# Side-chain requirements at the interface of a minibinder and a Mut7-C ubiquitin protein

## The starting interface

The starting design is a 94-residue helical minibinder modelled against a ubiquitin Mut7-C domain-containing protein from Pseudomonadota. The target sequence may represent a single domain of that protein.

Target: MKITFKLFAGLSEFLPAGAVRNAITLEVPESCSLNDLIDQHRIPRDQVHLVLINGTSRQESERDDPILNGGDAVAMWPPVAGG

Starting design: GSEAEKLYKEIKKLLEDFEDNMDKLSDKEKEKQRKKISDLVVEFLKVPDPNFSKSIKQELVGKVLDVFHEGGLDDNSEEGKRLFNKIFKKYMQQ

The two are predicted to dock like this:
Amino acid sequence: MKITFKLFAGLSEFLPAGAVRNAITLEVPESCSLNDLIDQHRIPRDQVHLVLINGTSRQESERDDPILNGGDAVAMWPPVAGG
Amino acid sequence: GSEAEKLYKEIKKLLEDFEDNMDKLSDKEKEKQRKKISDLVVEFLKVPDPNFSKSIKQELVGKVLDVFHEGGLDDNSEEGKRLFNKIFKKYMQQ
Repeated sequence: MKITFKLFAGLSEFLPAGAVRNAITLEVPESCSLNDLIDQHRIPRDQVHLVLINGTSRQESERDDPILNGGDAVAMWPPVAGG
Repeated sequence: GSEAEKLYKEIKKLLEDFEDNMDKLSDKEKEKQRKKISDLVVEFLKVPDPNFSKSIKQELVGKVLDVFHEGGLDDNSEEGKRLFNKIFKKYMQQ
């Protein structure tokens, strides 16, 4: 299935080649989880604070669940350190 | 609180108007609208209201930043960094 993967602020450094304006289209298995995406891009899990799927926030407890569907837009933001 | 609700509704309206019209706006007009919306988001985040949970605030902040990105805001630009720090820093103080 195809998803749009967006990494914001300092997380954008983890995007592979071919990303355009902090976004990339990925072909992923239907069983792919949010944590699979995070791990596949070598993002430390504690550097992901806010996750939206199609504009709806998802809690950390949902990150191992098979909640992604084809055509989904996944956006991730880091925590803001120290102000 | 009706003050937080008024701010929330105004932000949603301005964001929808921006999203609907951004293909017709100049870069200068987009920057002006992004500043207007971001200033209101900061004001909304200053108002304590038990009806606006942390998850509602997260969704609003994320949606605003995502719409700005779709409108052509480069997160690595001076404005992009400034808006992210302004909105997200205030949100994190919640």

All structures and effects on binding described here come from computation, not from experiment.

Binder helix 3 lies across the target's strands and adjoining loops. Its Gln58 and Glu59 meet target Leu50 and Ser57, Leu65 rests on target Trp77, and Asp66 and Glu70 form salt bridges with target Lys6. Binder His69 and the loop residue Asp75 reach target Phe8, Arg21 and Asn22. From helix 4, Phe84, Phe88 and Met92 cover a largely nonpolar target surface that includes His49, Leu50, Trp77 and Val80.

Each variant is made from, and compared with, the best design so far, called the template. Edited residues always belong to the binder.

## Helix 3 and the surface around target Lys6

The first variant changes glutamine 58, which lies against target Leu50, to tryptophan. Predicted affinity is lower, and no reliable bound arrangement emerges. The indole may be too bulky for the space available.

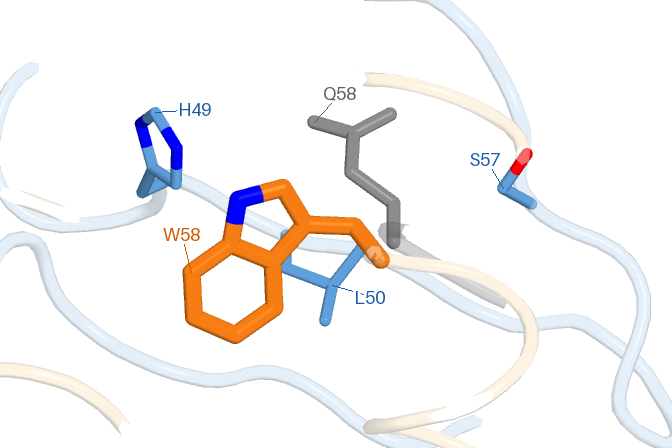
Glutamine 58 to tryptophan, overlaid on the template's pose near target His49, Leu50 and Ser57, with the old side chain gray, the new one orange and target residues blue. Throughout, dashed lines are the polar contacts of just the one model drawn; a bond that most other predictions lack is treated as absent in the text.

Glycine 62 to alanine is paired with histidine 69 to aspartate. Gly62 grazes target Leu50, Leu52 and Trp77, while His69 contacts target Phe8 and Arg21 and hydrogen bonds to the latter's backbone. The calculation disfavors the pair and cannot place the binder with confidence. An added methyl could crowd the helix, or the histidine's contacts could be missed.

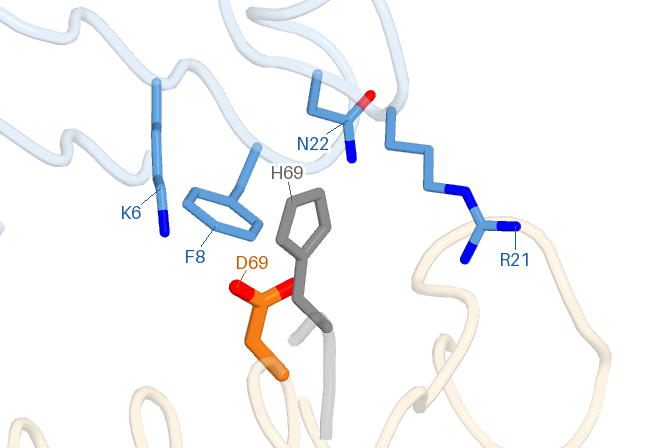
Histidine 69 to aspartate, with target Lys6, Phe8, Arg21 and Asn22.

The same histidine 69 to aspartate edit next accompanies aspartate 66 to tyrosine, which replaces a salt-bridge partner of target Lys6. Predicted affinity is essentially unchanged. Tyr66 lies against target Leu52, Asn54, Gly55 and Ala75, and Asp69 touches target Phe8 and pairs with Lys6, while binder Glu70 loses its bridge. New packing and a relocated charge pair may offset the losses.

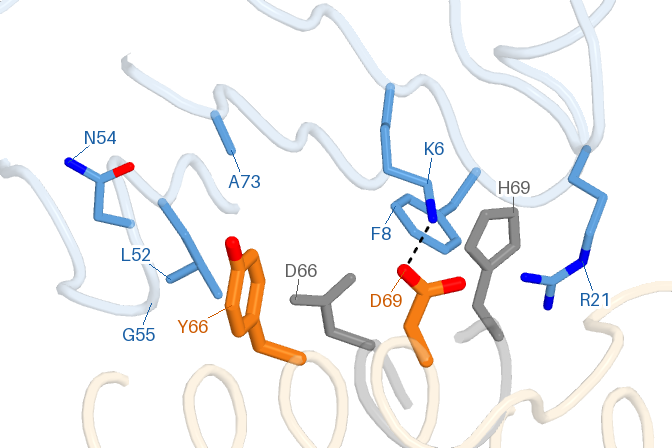
Aspartate 66 to tyrosine and histidine 69 to aspartate, with target residues including Lys6, Phe8, Leu52 and Asn54.

## Helix 4 and the charge pair on helix 3

Glutamate 70, which pairs with target Lys6, is changed to aspartate, and methionine 92, which touches target His49 and Val80, to glutamate. The variant performs about as well as the template in silico, so the starting design stays. Asp70 scarcely reaches the lysine, while Glu92 keeps both neighbors and hydrogen bonds to target His49. The effects may cancel, or both may be small.

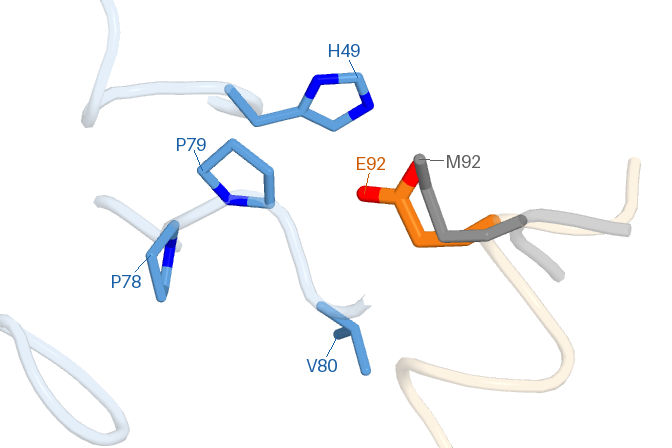
Methionine 92 to glutamate, with target His49, Pro78, Pro79 and Val80.

Aspartate 66 to glutamate is combined with phenylalanine 88 to methionine. Asp66 pairs with target Lys6, and Phe88 contacts target His49, Leu50, Trp77 and Val80. Predicted affinity is much higher, and this variant becomes the template. Glu66 keeps the salt bridge and also leans on target Trp77, while Met88 touches target Val80. Binder Ser55, Gln58 and His69 gain hydrogen bonds to target Ser57, Val51 and Asn22, respectively, although Glu70 loses its bridge. A longer acid and a more flexible nonpolar residue may let the helices settle better, but neither edit can be credited alone.

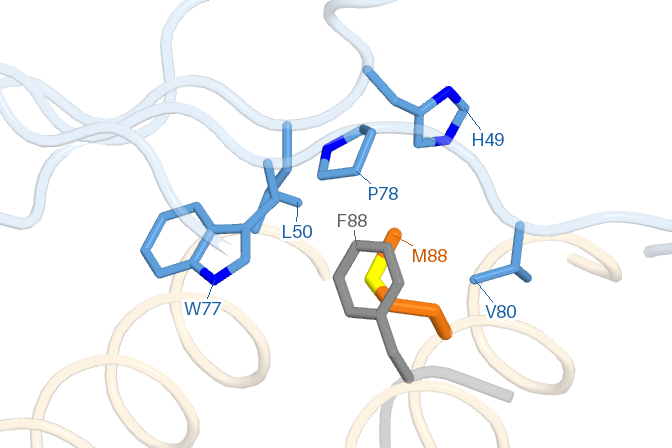
Phenylalanine 88 to methionine, with target His49, Leu50, Trp77, Pro78 and Val80.

Glutamate 66 to asparagine and methionine 88 to phenylalanine alter those same contacts with target Lys6, Trp77 and Val80. The combination is strongly disfavored by the calculation and yields no dependable pose. Asparagine cannot form a salt bridge, and the rigid ring may fit less readily than methionine.

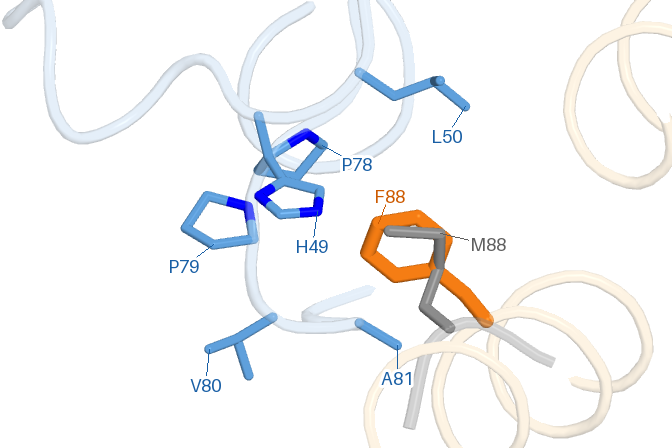
Methionine 88 to phenylalanine, with target residues including His49, Leu50 and Val80.

Another variant joins histidine 69 to aspartate with phenylalanine 84 to isoleucine. In the template, His69 meets target Phe8, Arg21 and Asn22, and Phe84 sits among target Ala9, Trp77, Pro78 and Val80. The edits are expected to reduce affinity greatly. Asp69 pairs with target Lys6 and still touches Phe8, but Ile84 only brushes target Trp77, and binder Ser55, Gln58 and Glu59 lose contacts. Shrinking both ring-bearing residues seems to loosen the wider interface.

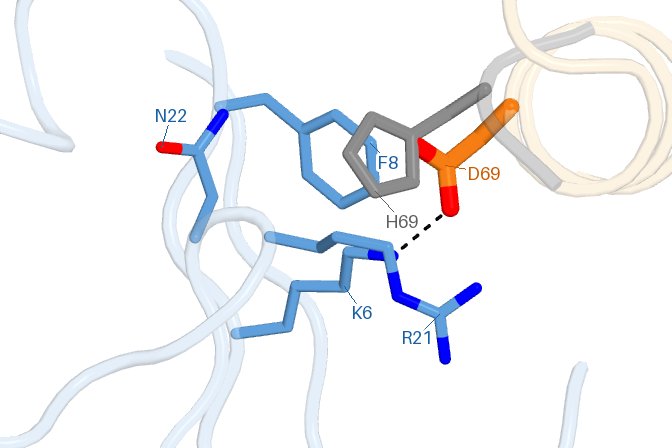
Histidine 69 to aspartate, beside target Lys6, Phe8, Arg21 and Asn22.

Methionine 88, resting on target Val80, is changed on its own to isoleucine. The variant underperforms by a wide margin in silico, and its placement is uncertain. Both residues are nonpolar and similar in size, so shape is the likely cause: isoleucine branches next to the backbone and adapts less easily.

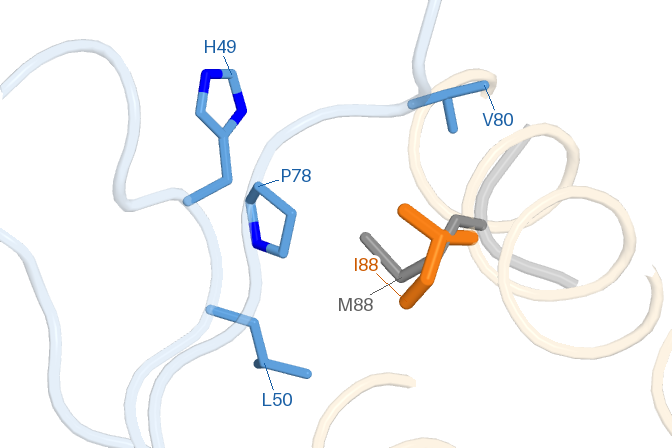
Methionine 88 to isoleucine, with target His49, Leu50, Pro78 and Val80.

## The edge at target Ser57 and Leu50

Glutamate 59 to threonine comes with asparagine 85 to methionine. Glu59 lies against target Thr56 and Ser57 and hydrogen bonds to the serine, whereas Asn85 hardly reaches target Val80. The calculation favors this variant, and both edits are carried forward. Thr59 retains the hydrogen bonds and Met85 settles against target Val80, although binder Gln58 and Tyr91 lose contact with target Val51 and Leu50, respectively. A compact polar residue and added nonpolar coverage could each contribute.

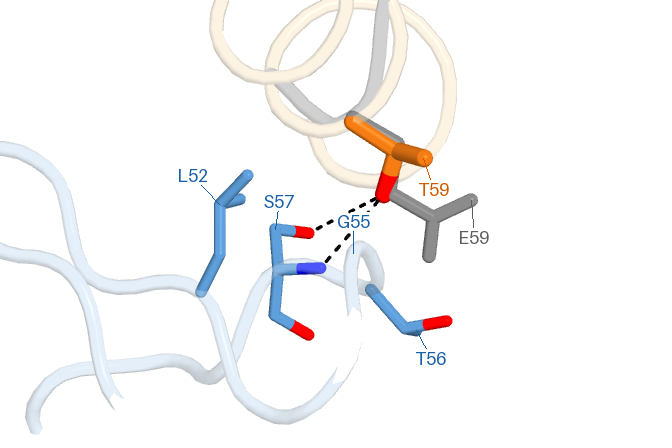
Glutamate 59 to threonine, with target Leu52, Gly55, Thr56 and Ser57.

Threonine 59, hydrogen bonded to target Ser57, is then changed to glutamate with Met85 left in place. Predicted affinity is lower, so threonine has a modelled benefit of its own and is retained. Glu59 touches target Thr56 and Ser57 but hydrogen bonds only to the serine's backbone. The contacts with target Val51 and Leu50 return, while binder Gln58 loses a hydrogen bond to target Gln59. The short hydroxyl side chain may engage this loop more steadily than a long, mobile acid.

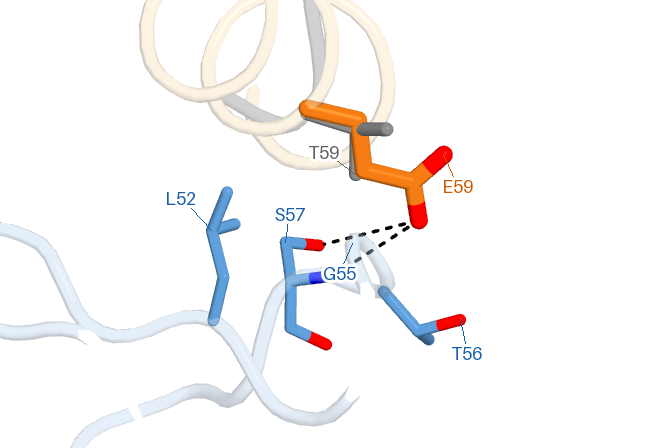
Threonine 59 to glutamate, with target Leu52, Gly55, Thr56 and Ser57.

The edit tyrosine 91 to leucine replaces a ring that rests on target His49. This variant far outperforms the template in silico and takes its place. Leu91 contacts target Leu50 instead, and binder Asp75 gives up its hydrogen bond to target Asn22. A smaller aliphatic side chain probably fits the target's leucine better than the long, polar-tipped tyrosine does.

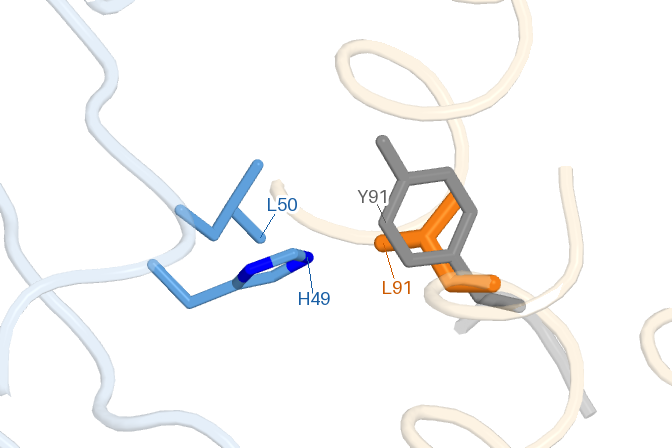
Tyrosine 91 to leucine, with target His49 and Leu50.

## The region of target Trp77 and Ala9, and the periphery

Lysine 54 to tyrosine is tested with phenylalanine 84 to valine. Lys54 makes only glancing contact with target Gln59, while Phe84 spans target Ala9, Trp77, Pro78 and Val80. The pair is expected to reduce affinity. Tyr54 hydrogen bonds to target His49, but Val84 merely grazes target Val80, and binder Gln58 loses its hydrogen bond to target Ser57. The lost packing plausibly outweighs the new bond.

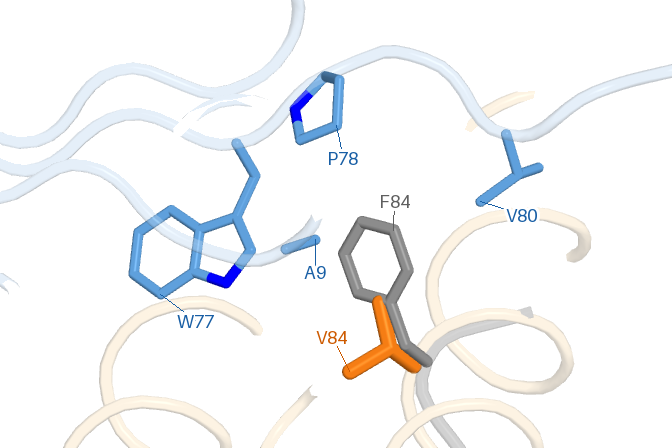
Phenylalanine 84 to valine, with target Ala9, Trp77, Pro78 and Val80.

Phenylalanine 84 to isoleucine, now as a single edit, replaces the ring in that same cluster. It is disfavored by the calculation. Ile84 holds no persistent contact with the target, suggesting that nonpolar character is insufficient here without the ring's reach and breadth.

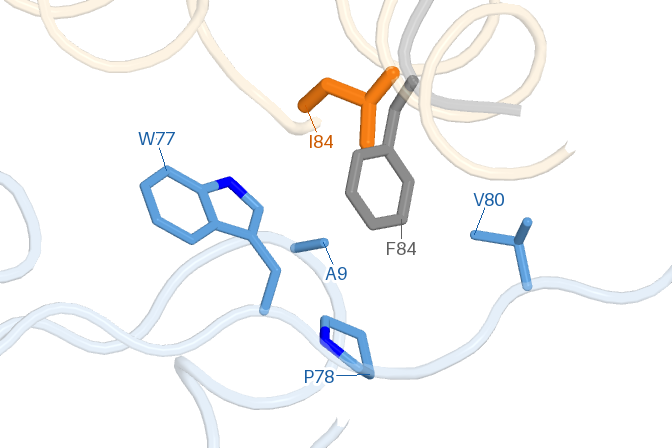
Phenylalanine 84 to isoleucine, with target Ala9, Trp77, Pro78 and Val80.

Leucine 65 to valine is paired with aspartate 75 to leucine. Leu65 rests on target Trp77, and Asp75 touches target Ala9 and hydrogen bonds to its backbone. Predicted affinity is far lower. With no trustworthy pose, contacts cannot explain the result, though valine may fall short of the tryptophan and a leucine side chain cannot hydrogen bond.

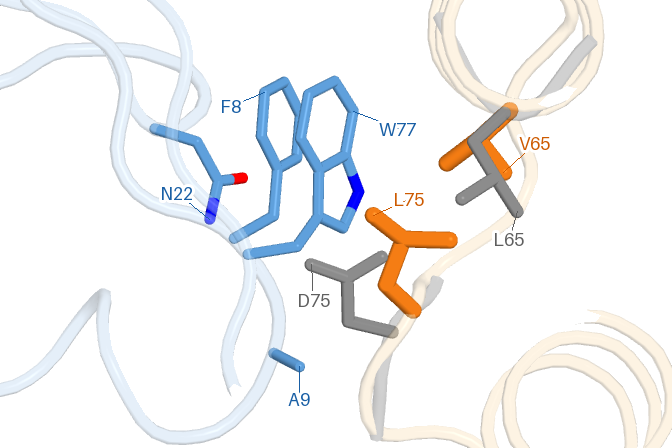
Leucine 65 to valine and aspartate 75 to leucine, with target Phe8, Ala9, Asn22 and Trp77.

Glutamate 66, which contacts target Lys6 and Trp77, is changed to lysine, and aspartate 75, beside target Ala9, to glutamate. The variant underperforms in silico. Lys66 has no stable partner, whereas Glu75 keeps the backbone hydrogen bond and reaches target Phe8 and Asn22. Placing a positive charge near target Lys6 is the likelier cause, although the edits are not tested separately.

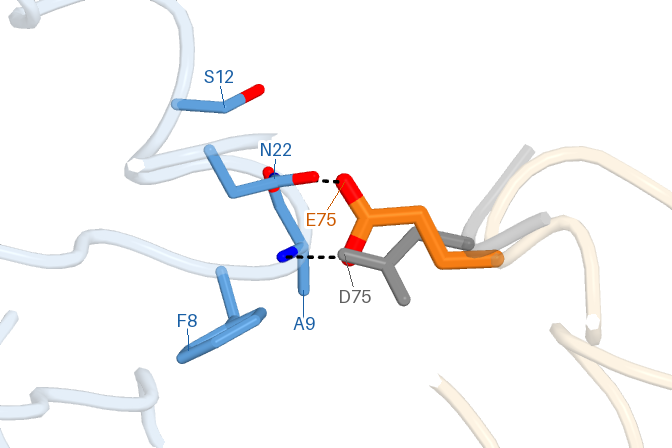
Aspartate 75 to glutamate, with target Phe8, Ala9, Ser12 and Asn22.

Arginine 82 to lysine alters a helix 4 residue with no lasting target contact. The calculation shows no clear preference, and the template is kept. Lys82 also stays clear of the target, consistent with little effect from a charge-preserving exchange outside the interface.

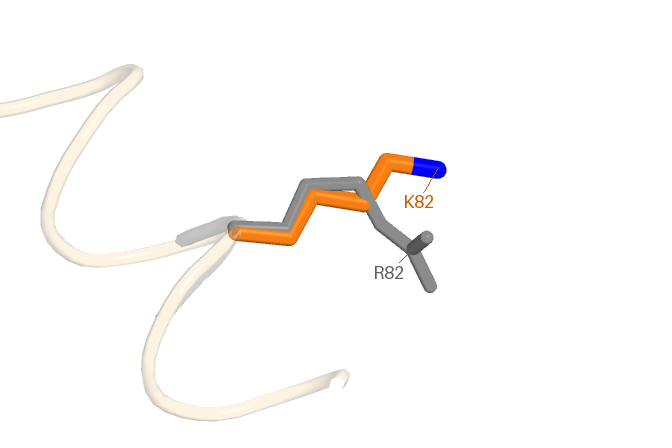
Arginine 82 to lysine, with no target residue close enough to be drawn.

## The interface as a whole

The highest-ranked design is the variant that introduces Leu91. It differs from the start by Thr59, Glu66, Met85, Met88 and Leu91, has a confidently modelled interface, and has much higher predicted affinity.

Final design: GSEAEKLYKEIKKLLEDFEDNMDKLSDKEKEKQRKKISDLVVEFLKVPDPNFSKSIKQTLVGKVLEVFHEGGLDDNSEEGKRLFMKIMKKLMQQ

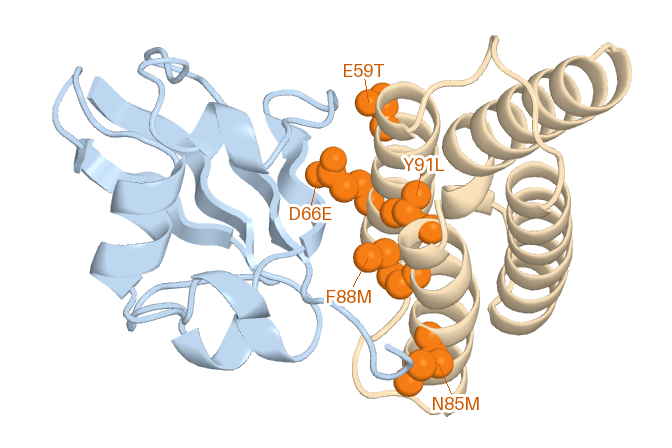
The final complex, with the target pale blue, the binder pale orange and side chains that differ from the start as orange spheres.

The predictions favor a nonpolar helix 4 face with well-matched shapes: an aromatic ring at 84 against target Trp77 and its neighbors, flexible methionine at 88, and leucine at 91 against target Leu50. Methionines at 85 and 92 add coverage of target Val80, though neither is shown to be essential.

Along helix 3 and the following loop, they favor threonine at 59 for hydrogen bonding to target Ser57, and an acid within reach of target Lys6, supplied in the best design by Glu66. They also support keeping Gln58 and, on the evidence of paired edits only, Gly62, Leu65, His69 and Asp75.

The calculations argue directly against tryptophan at 58 and isoleucine at 84 or 88. Less directly, they argue against valine at 65 or 84, asparagine or lysine at 66, and leucine at 75.